A nanobody against the Flavobacterium regulator MntR

The starting design was a nanobody modelled against MntR, a transcriptional regulator from Flavobacterium, with its binding loops (the CDRs) and part of its framework resting on the target. Binding was never measured; every structure and outcome here was computed.

Target sequence: MTPSEQEYLKQIYLYTHKQNENVSTNALALLVSTKASSVTDMVKKLAAKDLVVHNPYYGTSLSESGEREAIIILRRYLFWQLLLVRKLKIENVEAAALATQLQAVNSDMLSEKLFAFLDCPRHDIFGKFIPGSPDRK

Starting nanobody: QVQLVEYGGGSVQAGGYLRLSCVASGSISSLNILGWYRQAPGKERELVASITWGGSTNYADSVKGRFTISRDNAKNTVYLQMNSLKPEDTAVYYCAAVRQRLPVDLYWGQGTQVTVSS

Predicted structure:
């Protein structure tokens, strides 16, 4: 899974989790900072991998497997974000940009070590609940 | 809460130019992405341009090379410079802002009319 594919899954999760509705191509283009035609191409690619469900009228949502992947990616992002902000004192906007790059480092061992190092955090830098690991238990 | 107010709309002839601005106020720390959408009568709202905190920009193909998005963080303002305007650019233009957190926050302005006559 490419870093770009990971960012799409995370952003679809973040939007659909709050809105309880699918995300349009134009909204997703803003969220991932690209043009709408690129979003259309990526969503078709993700749908072919059974990671998203796309409808021309109703927009895009995550499949069950897409949601599991999105939560794993989001957890990596949030742990890096906590480290960058709370330990390294990097400003929130810059830390978000760095955490977006760091989330692509796909190592369960690193993620578990980071989680433990941060004292098993339950809330992100904004005080919002960090979703639980979909692969635990 | 975030409030977005657009300025600079109006009427111009084809080939002309306009500069839109959008002033953000309220809880504006951590806004990561700013953008401009437009909506013509009877059409869906479409993304025209976006800019990230780091300055990365994206444009719809229909405006690339003619429009420029920029931001002034000291004034909490995003701009859209619109050159070589065409009648097809006639629409209500909306400012949008994203705060990347769980869950994501997406904010909209009230819109400003741009009319380009032949």
């Amino acid at each position: 899974m490419t870093p770009s594919e990971q960012e799409y899954l995370k952003q679809i999760y973040l939007y659909t989790h709050k809105q309880n509705e699918n995300v349009s191509t134009n909204a997703l283009a803003l969220l991932v900072s690209t043009k709408a035609s690129s979003v259309t191409d990526m969503v078709k690619k993700l749908a072919a991998k059974d990671l998203v469900v796309h409808n021309p009228y109703y927009g895009t949502s995550l499949s069950e497997s897409g949601e599991r992947e999105a939560i794993i990616i989001l957890r990596r992002y949030l742990f890096w974000q906590l480290l960058l902000v709370r330990k390294l004192k990097i400003e929130n906007v810059e830390a978000a940009a760095l955490a977006t790059q760091l989330q692509a480092v796909n190592s369960d061992m690193l993620s578990e070590k980071l989680f433990a190092f941060l004292d098993c955090p339950r809330h992100d830098i904004f005080g919002k609940f960090i979703p639980g690991s979909p692969d635990r238990k | 809460q975030v409030q977005l107010v657009e300025y600079g709309g109006g009427s111009v002839q084809a080939g002309g130019y306009l500069r839109l601005s959008c002033v953000a106020s309220g809880s504006i720390s951590s806004l990561n992405i700013l953008g401009w959408y437009r909506q013509a009568p009877g059409k869906e709202r479409e993304l025209v341009a976006s800019i990230t905190w780091g300055g990365s920009t994206n444009y719809a193909d229909s405006v690339k090379g003619r429009f420029t998005i920029s931001r002034d963080n000291a004034k909490n303002t995003v701009y859209l410079q619109m050159n070589s305007l065409k009648p097809e650019d006639t629409a209500v233009y909306y400012c949008a802002a994203v705060r990347q957190r769980l869950p994501v926050d997406l904010y909209w302005g009230q819109g400003t009319q741009v009319t380009v006559s032949s």

Residues are numbered sequentially along each chain, not by an antibody scheme. The binder's I33, Y37, L47 and V98 gathered around a target helix bearing N26, L30 and L31. CDR3 reached target L14, Y15, K18 and F126, while binder D61 formed a salt bridge with target K35. Each step modified the best design so far, and replacements were kept only if they improved on it.

The first step was I33→N in CDR1, where isoleucine lay against target L30 and L31. In the model, the mutant looked like a large improvement, and it was kept. Asparagine hydrogen-bonded to the backbone of both leucines, and binder Q100 gained a hydrogen bond to target Q11. Backbone groups near a helix end often lack partners, which may explain why a small amide suited this seemingly oily site.

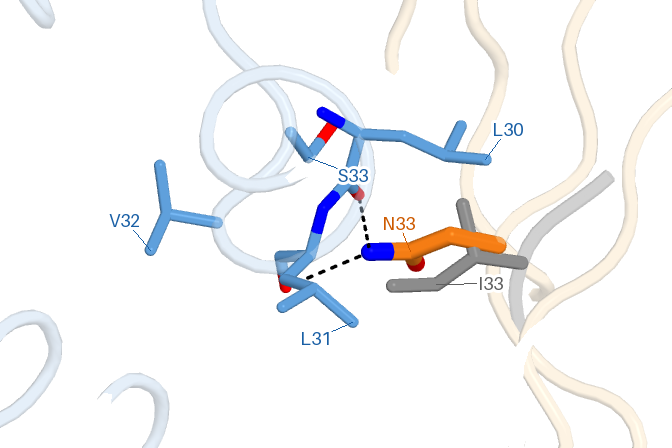
I33→N beside target L30 and L31, with the old side chain in gray, the new one in orange and target residues in blue. In every panel, a dashed line is a polar contact in that particular model; a bond that most other predictions lack is treated as absent in the text.

Next came V104→F, at a CDR3 valine nestled against target L14, Y15 and L31. With this replacement, predicted binding was much poorer. The model could no longer place the binder reliably, perhaps because the ring was too large for the valine's space.

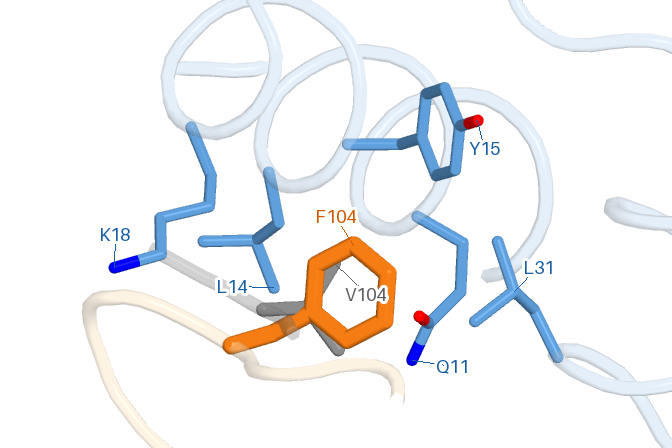
V104→F with target L14, Y15 and L31.

P103→L replaced the neighboring proline, which touched target K18. It was a predicted loss for binding. Leucine reached target L14 and H17 as well, but binder L102 lost its hold on L14. Proline's rigidity may have helped shape the loop.

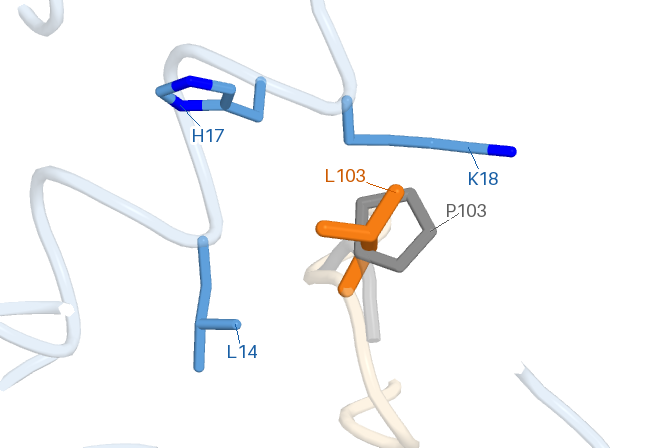
P103→L with target L14, H17 and K18.

In S29→W + V98→L, the serine had only grazed target V93, while the valine rested on target L30 and L31. The pair was predicted to make the nanobody bind far worse. No dependable arrangement of the complex emerged. Either larger side chain could have crowded the interface.

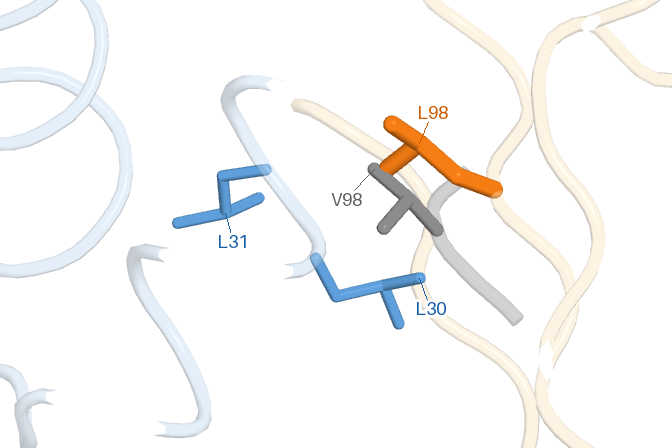
V98→L with target L30 and L31.

Q100→I + R101→F changed a glutamine hydrogen-bonded to target Q11 and an arginine lying against target F126. Engagement was expected to be severely impaired. Isoleucine bonded to Q11 through its backbone and touched target L31, while phenylalanine met target A96 instead of F126. Losing either polar side chain may have been costly.

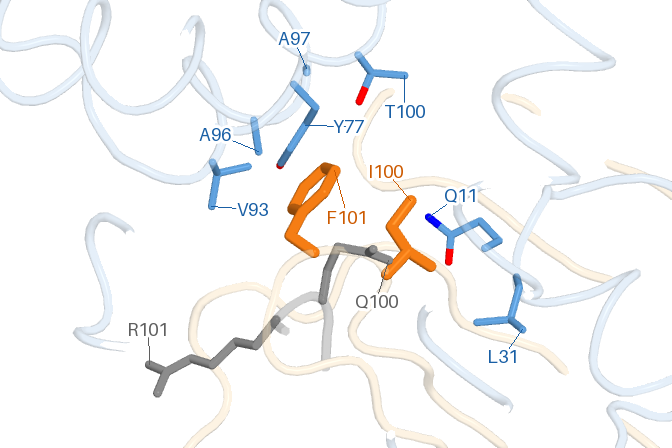
Q100→I + R101→F with target Q11, L31 and A96.

W53→F + L102→N altered a CDR2 tryptophan touching target V93 and a CDR3 leucine touching target L14 and K128. The computed result looked like an improvement, and both replacements were carried forward. The new residues kept the same partners, and the salt bridge from binder D105 to target K18 disappeared. These contacts did not explain the gain, and neither replacement could be credited alone.

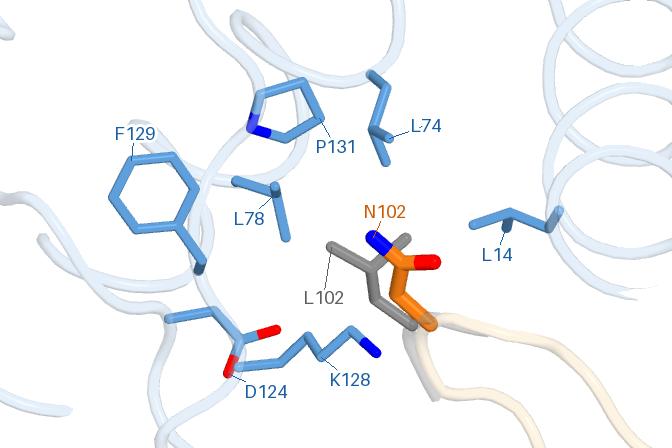
L102→N with target L14 and K128.

P103→I returned to the proline beside target K18. Binding was predicted to be poorer. Isoleucine touched target K128 instead, and binder N102 left L14 and K128 for target L78, Q81 and D124. With leucine also unfavorable here, the likeliest inference was that proline held CDR3 in position.

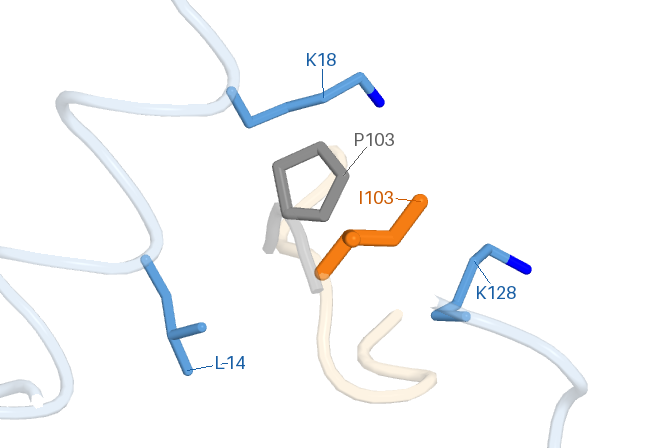
P103→I with target L14, K18 and K128.

S56→T changed a CDR2 serine at the fringe of target S33. It was binding-neutral in the model, so serine stayed. Threonine made equally little contact, and its extra methyl group apparently had nothing to engage.

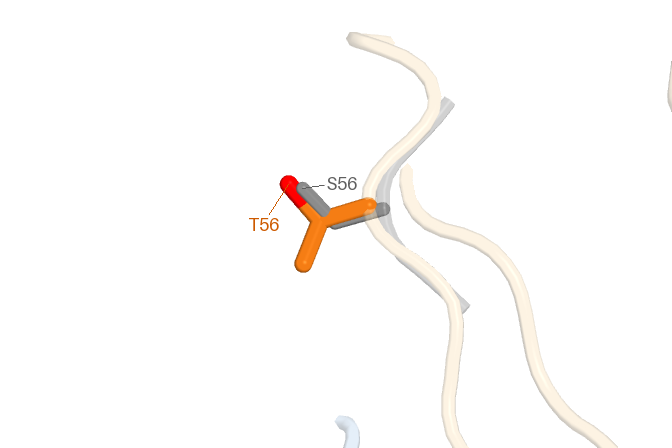
S56→T, with no target residue near enough to be drawn.

N102→R replaced the asparagine against target L14 and K128. The nanobody was predicted to bind about as well as before, and asparagine was retained. Arginine added contacts with target L74 and L78, a salt bridge to D124, and hydrogen bonds to the backbone of K128 and F129. The cost of ordering and desolvating a long, charged side chain may have offset them.

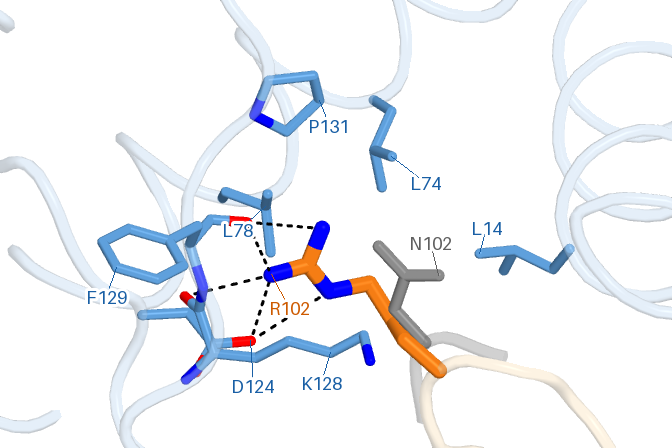
N102→R with target L14, L74, L78, D124, K128 and F129.

N33→T + S50→R changed the asparagine bonded to the backbone of target L30 and L31, and a serine that skimmed target L30, S33 and T34. Modelled engagement was badly impaired. Threonine lacked the asparagine's hydrogen bonds, arginine leaned on target S33, and binder Y37 and L47 lost their bonds to target N26. The shorter residue, the bulkier one, or both may have unseated the framework.

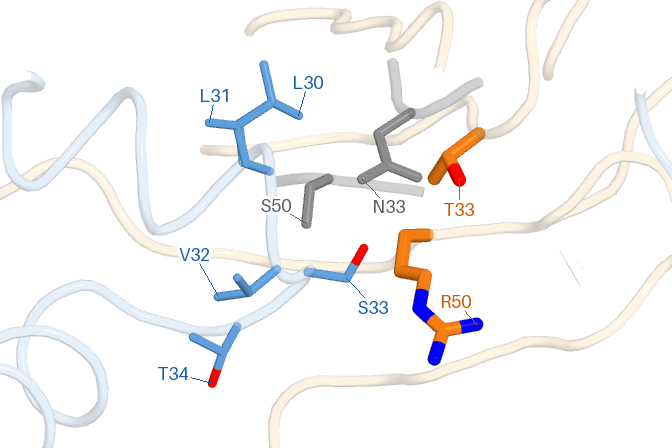
N33→T + S50→R with target L30, L31, S33 and T34.

Y59→T + V98→G involved a tyrosine marginally near target K35 and the valine on target L30 and L31. The predicted complex looked like a large step backward. Threonine remained peripheral, while glycine left the leucines almost untouched. Lost hydrophobic contact was a plausible cause, although the tyrosine could also have mattered. Binder D105 regained its salt bridge to target K18 without rescuing the design.

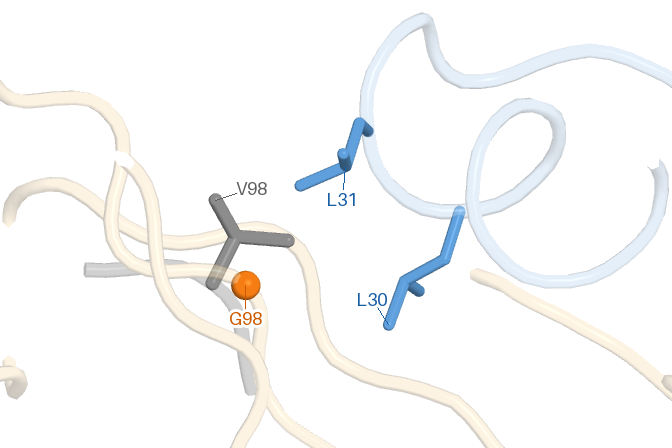
V98→G with target L30 and L31.

L34→F enlarged a CDR1 leucine that scarcely reached target L30. Predicted binding was comparable, and leucine was retained. The ring made no better contact, consistent with a side chain directed mostly away from the target.

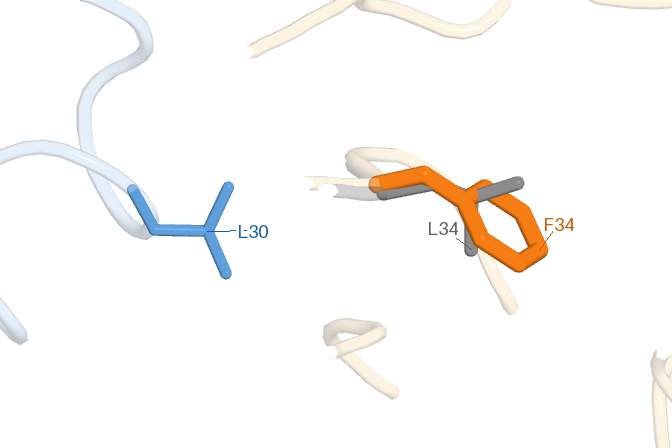
L34→F with target L30.

S56→R + A96→L replaced two small binder residues, in faint contact with target S33 and L30 respectively. Together they were a heavy predicted loss for binding. Arginine hydrogen-bonded to the S33 backbone and leucine pressed against L30, but binder N33 no longer rested on L30, nor binder L106 on target A27. The added bulk may have displaced better contacts.

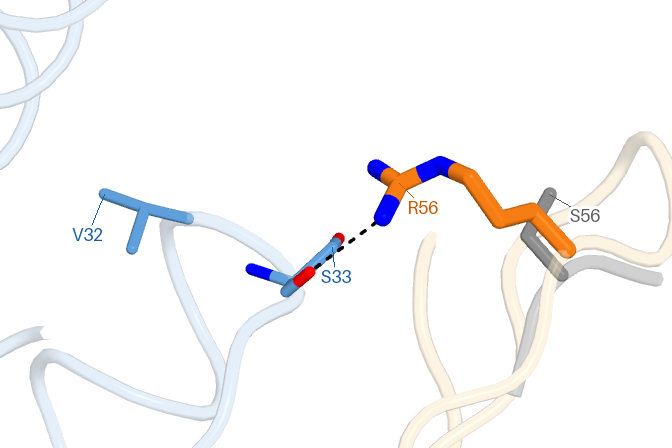
S56→R with target V32 and S33.

N33→I restored the original residue in place of the asparagine bonded to target L30 and L31. The reversal was computed to make the nanobody bind worse. Isoleucine touched both leucines, but its side chain could not hydrogen-bond to their backbone, supporting the interpretation of the first step.

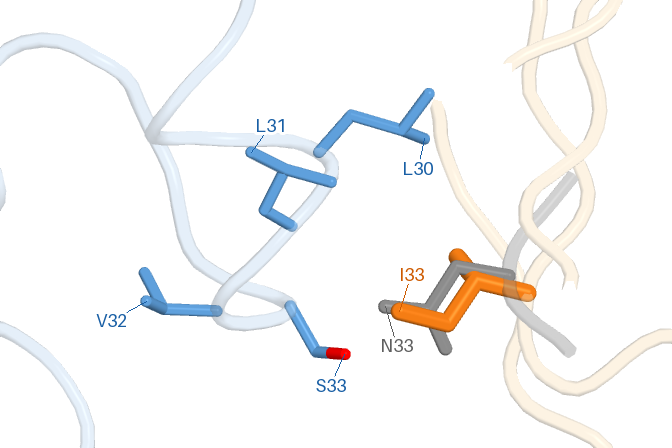
N33→I with target L30 and L31.

Q100→E + N102→Y changed the glutamine bonded to target Q11 and the asparagine against target L14 and K128. Engagement was predicted to be greatly impaired. Glutamate lost Q11, while tyrosine added contact with target L74. Binder V104 lost its backbone hydrogen bond to target L14 and its contact with Y15, suggesting that the new charge, the ring, or both had shifted CDR3.

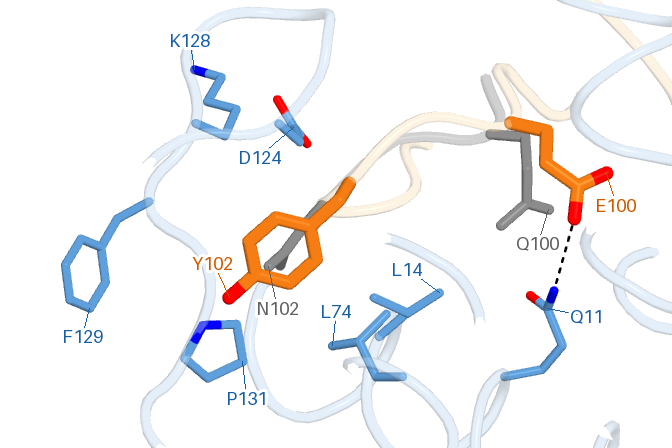
Q100→E + N102→Y with target Q11, L14, L74 and K128.

N58→W + V98→I replaced an asparagine that bonded to the backbone of target S33 and touched T34, along with the valine on target L30 and L31. In the model, this looked like a major step backward. Tryptophan lay against target T34 and K35 without that bond, and isoleucine still met both leucines. Binder N33 lost its bond to target L31, and binder L47 its bond to target N26, so either larger residue may have pried the surfaces apart.

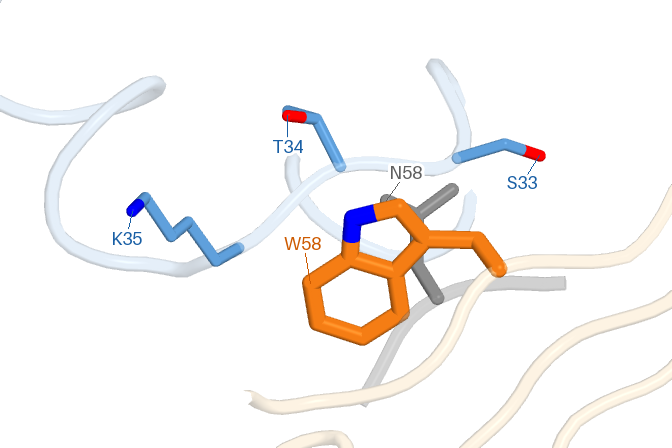
N58→W with target S33, T34 and K35.

The best design overall carried I33→N + W53→F + L102→N. It had a confidently modelled interface and was predicted to bind far better than the starting nanobody.

Final nanobody: QVQLVEYGGGSVQAGGYLRLSCVASGSISSLNNLGWYRQAPGKERELVASITFGGSTNYADSVKGRFTISRDNAKNTVYLQMNSLKPEDTAVYYCAAVRQRNPVDLYWGQGTQVTVSS

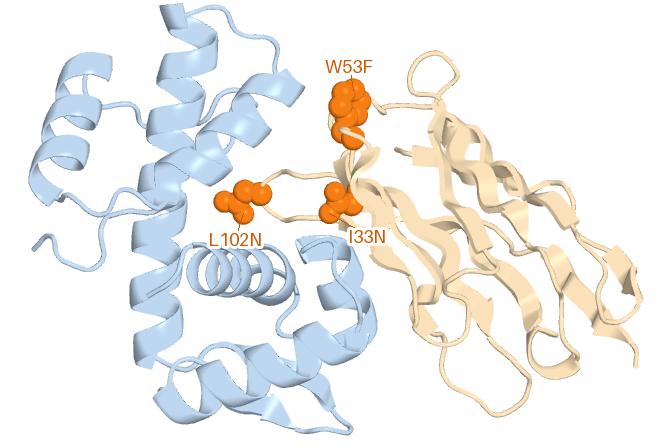
The final complex, with the target in pale blue, the binder in pale orange and side chains that differ from the start as orange spheres.

Against this target, the predictions favored a close fit around its L30 and L31, with asparagine at binder position 33 to bond to their backbone and a compact valine at 98 to cover their side chains. Binder Y37 and L47 held target N26, with N58 and D61 securing the nearby S33–K35 loop. In CDR3, the model preferred proline at 103 and valine at 104, beside target L14, Y15 and K18. Binder Q100 and R101, facing target Q11 and F126, seemed worth retaining, although they, like N58 and V98, were changed only in pairs.

The predictions allowed more freedom at the edges, accepting asparagine or arginine at binder position 102, serine or threonine at 56, leucine or phenylalanine at 34, and phenylalanine at 53 against target V93. They argued against adding bulk at the center, replacing the CDR3 proline, or giving up hydrogen bonds to the target's backbone. Extra contacts and salt bridges did not by themselves improve predicted binding.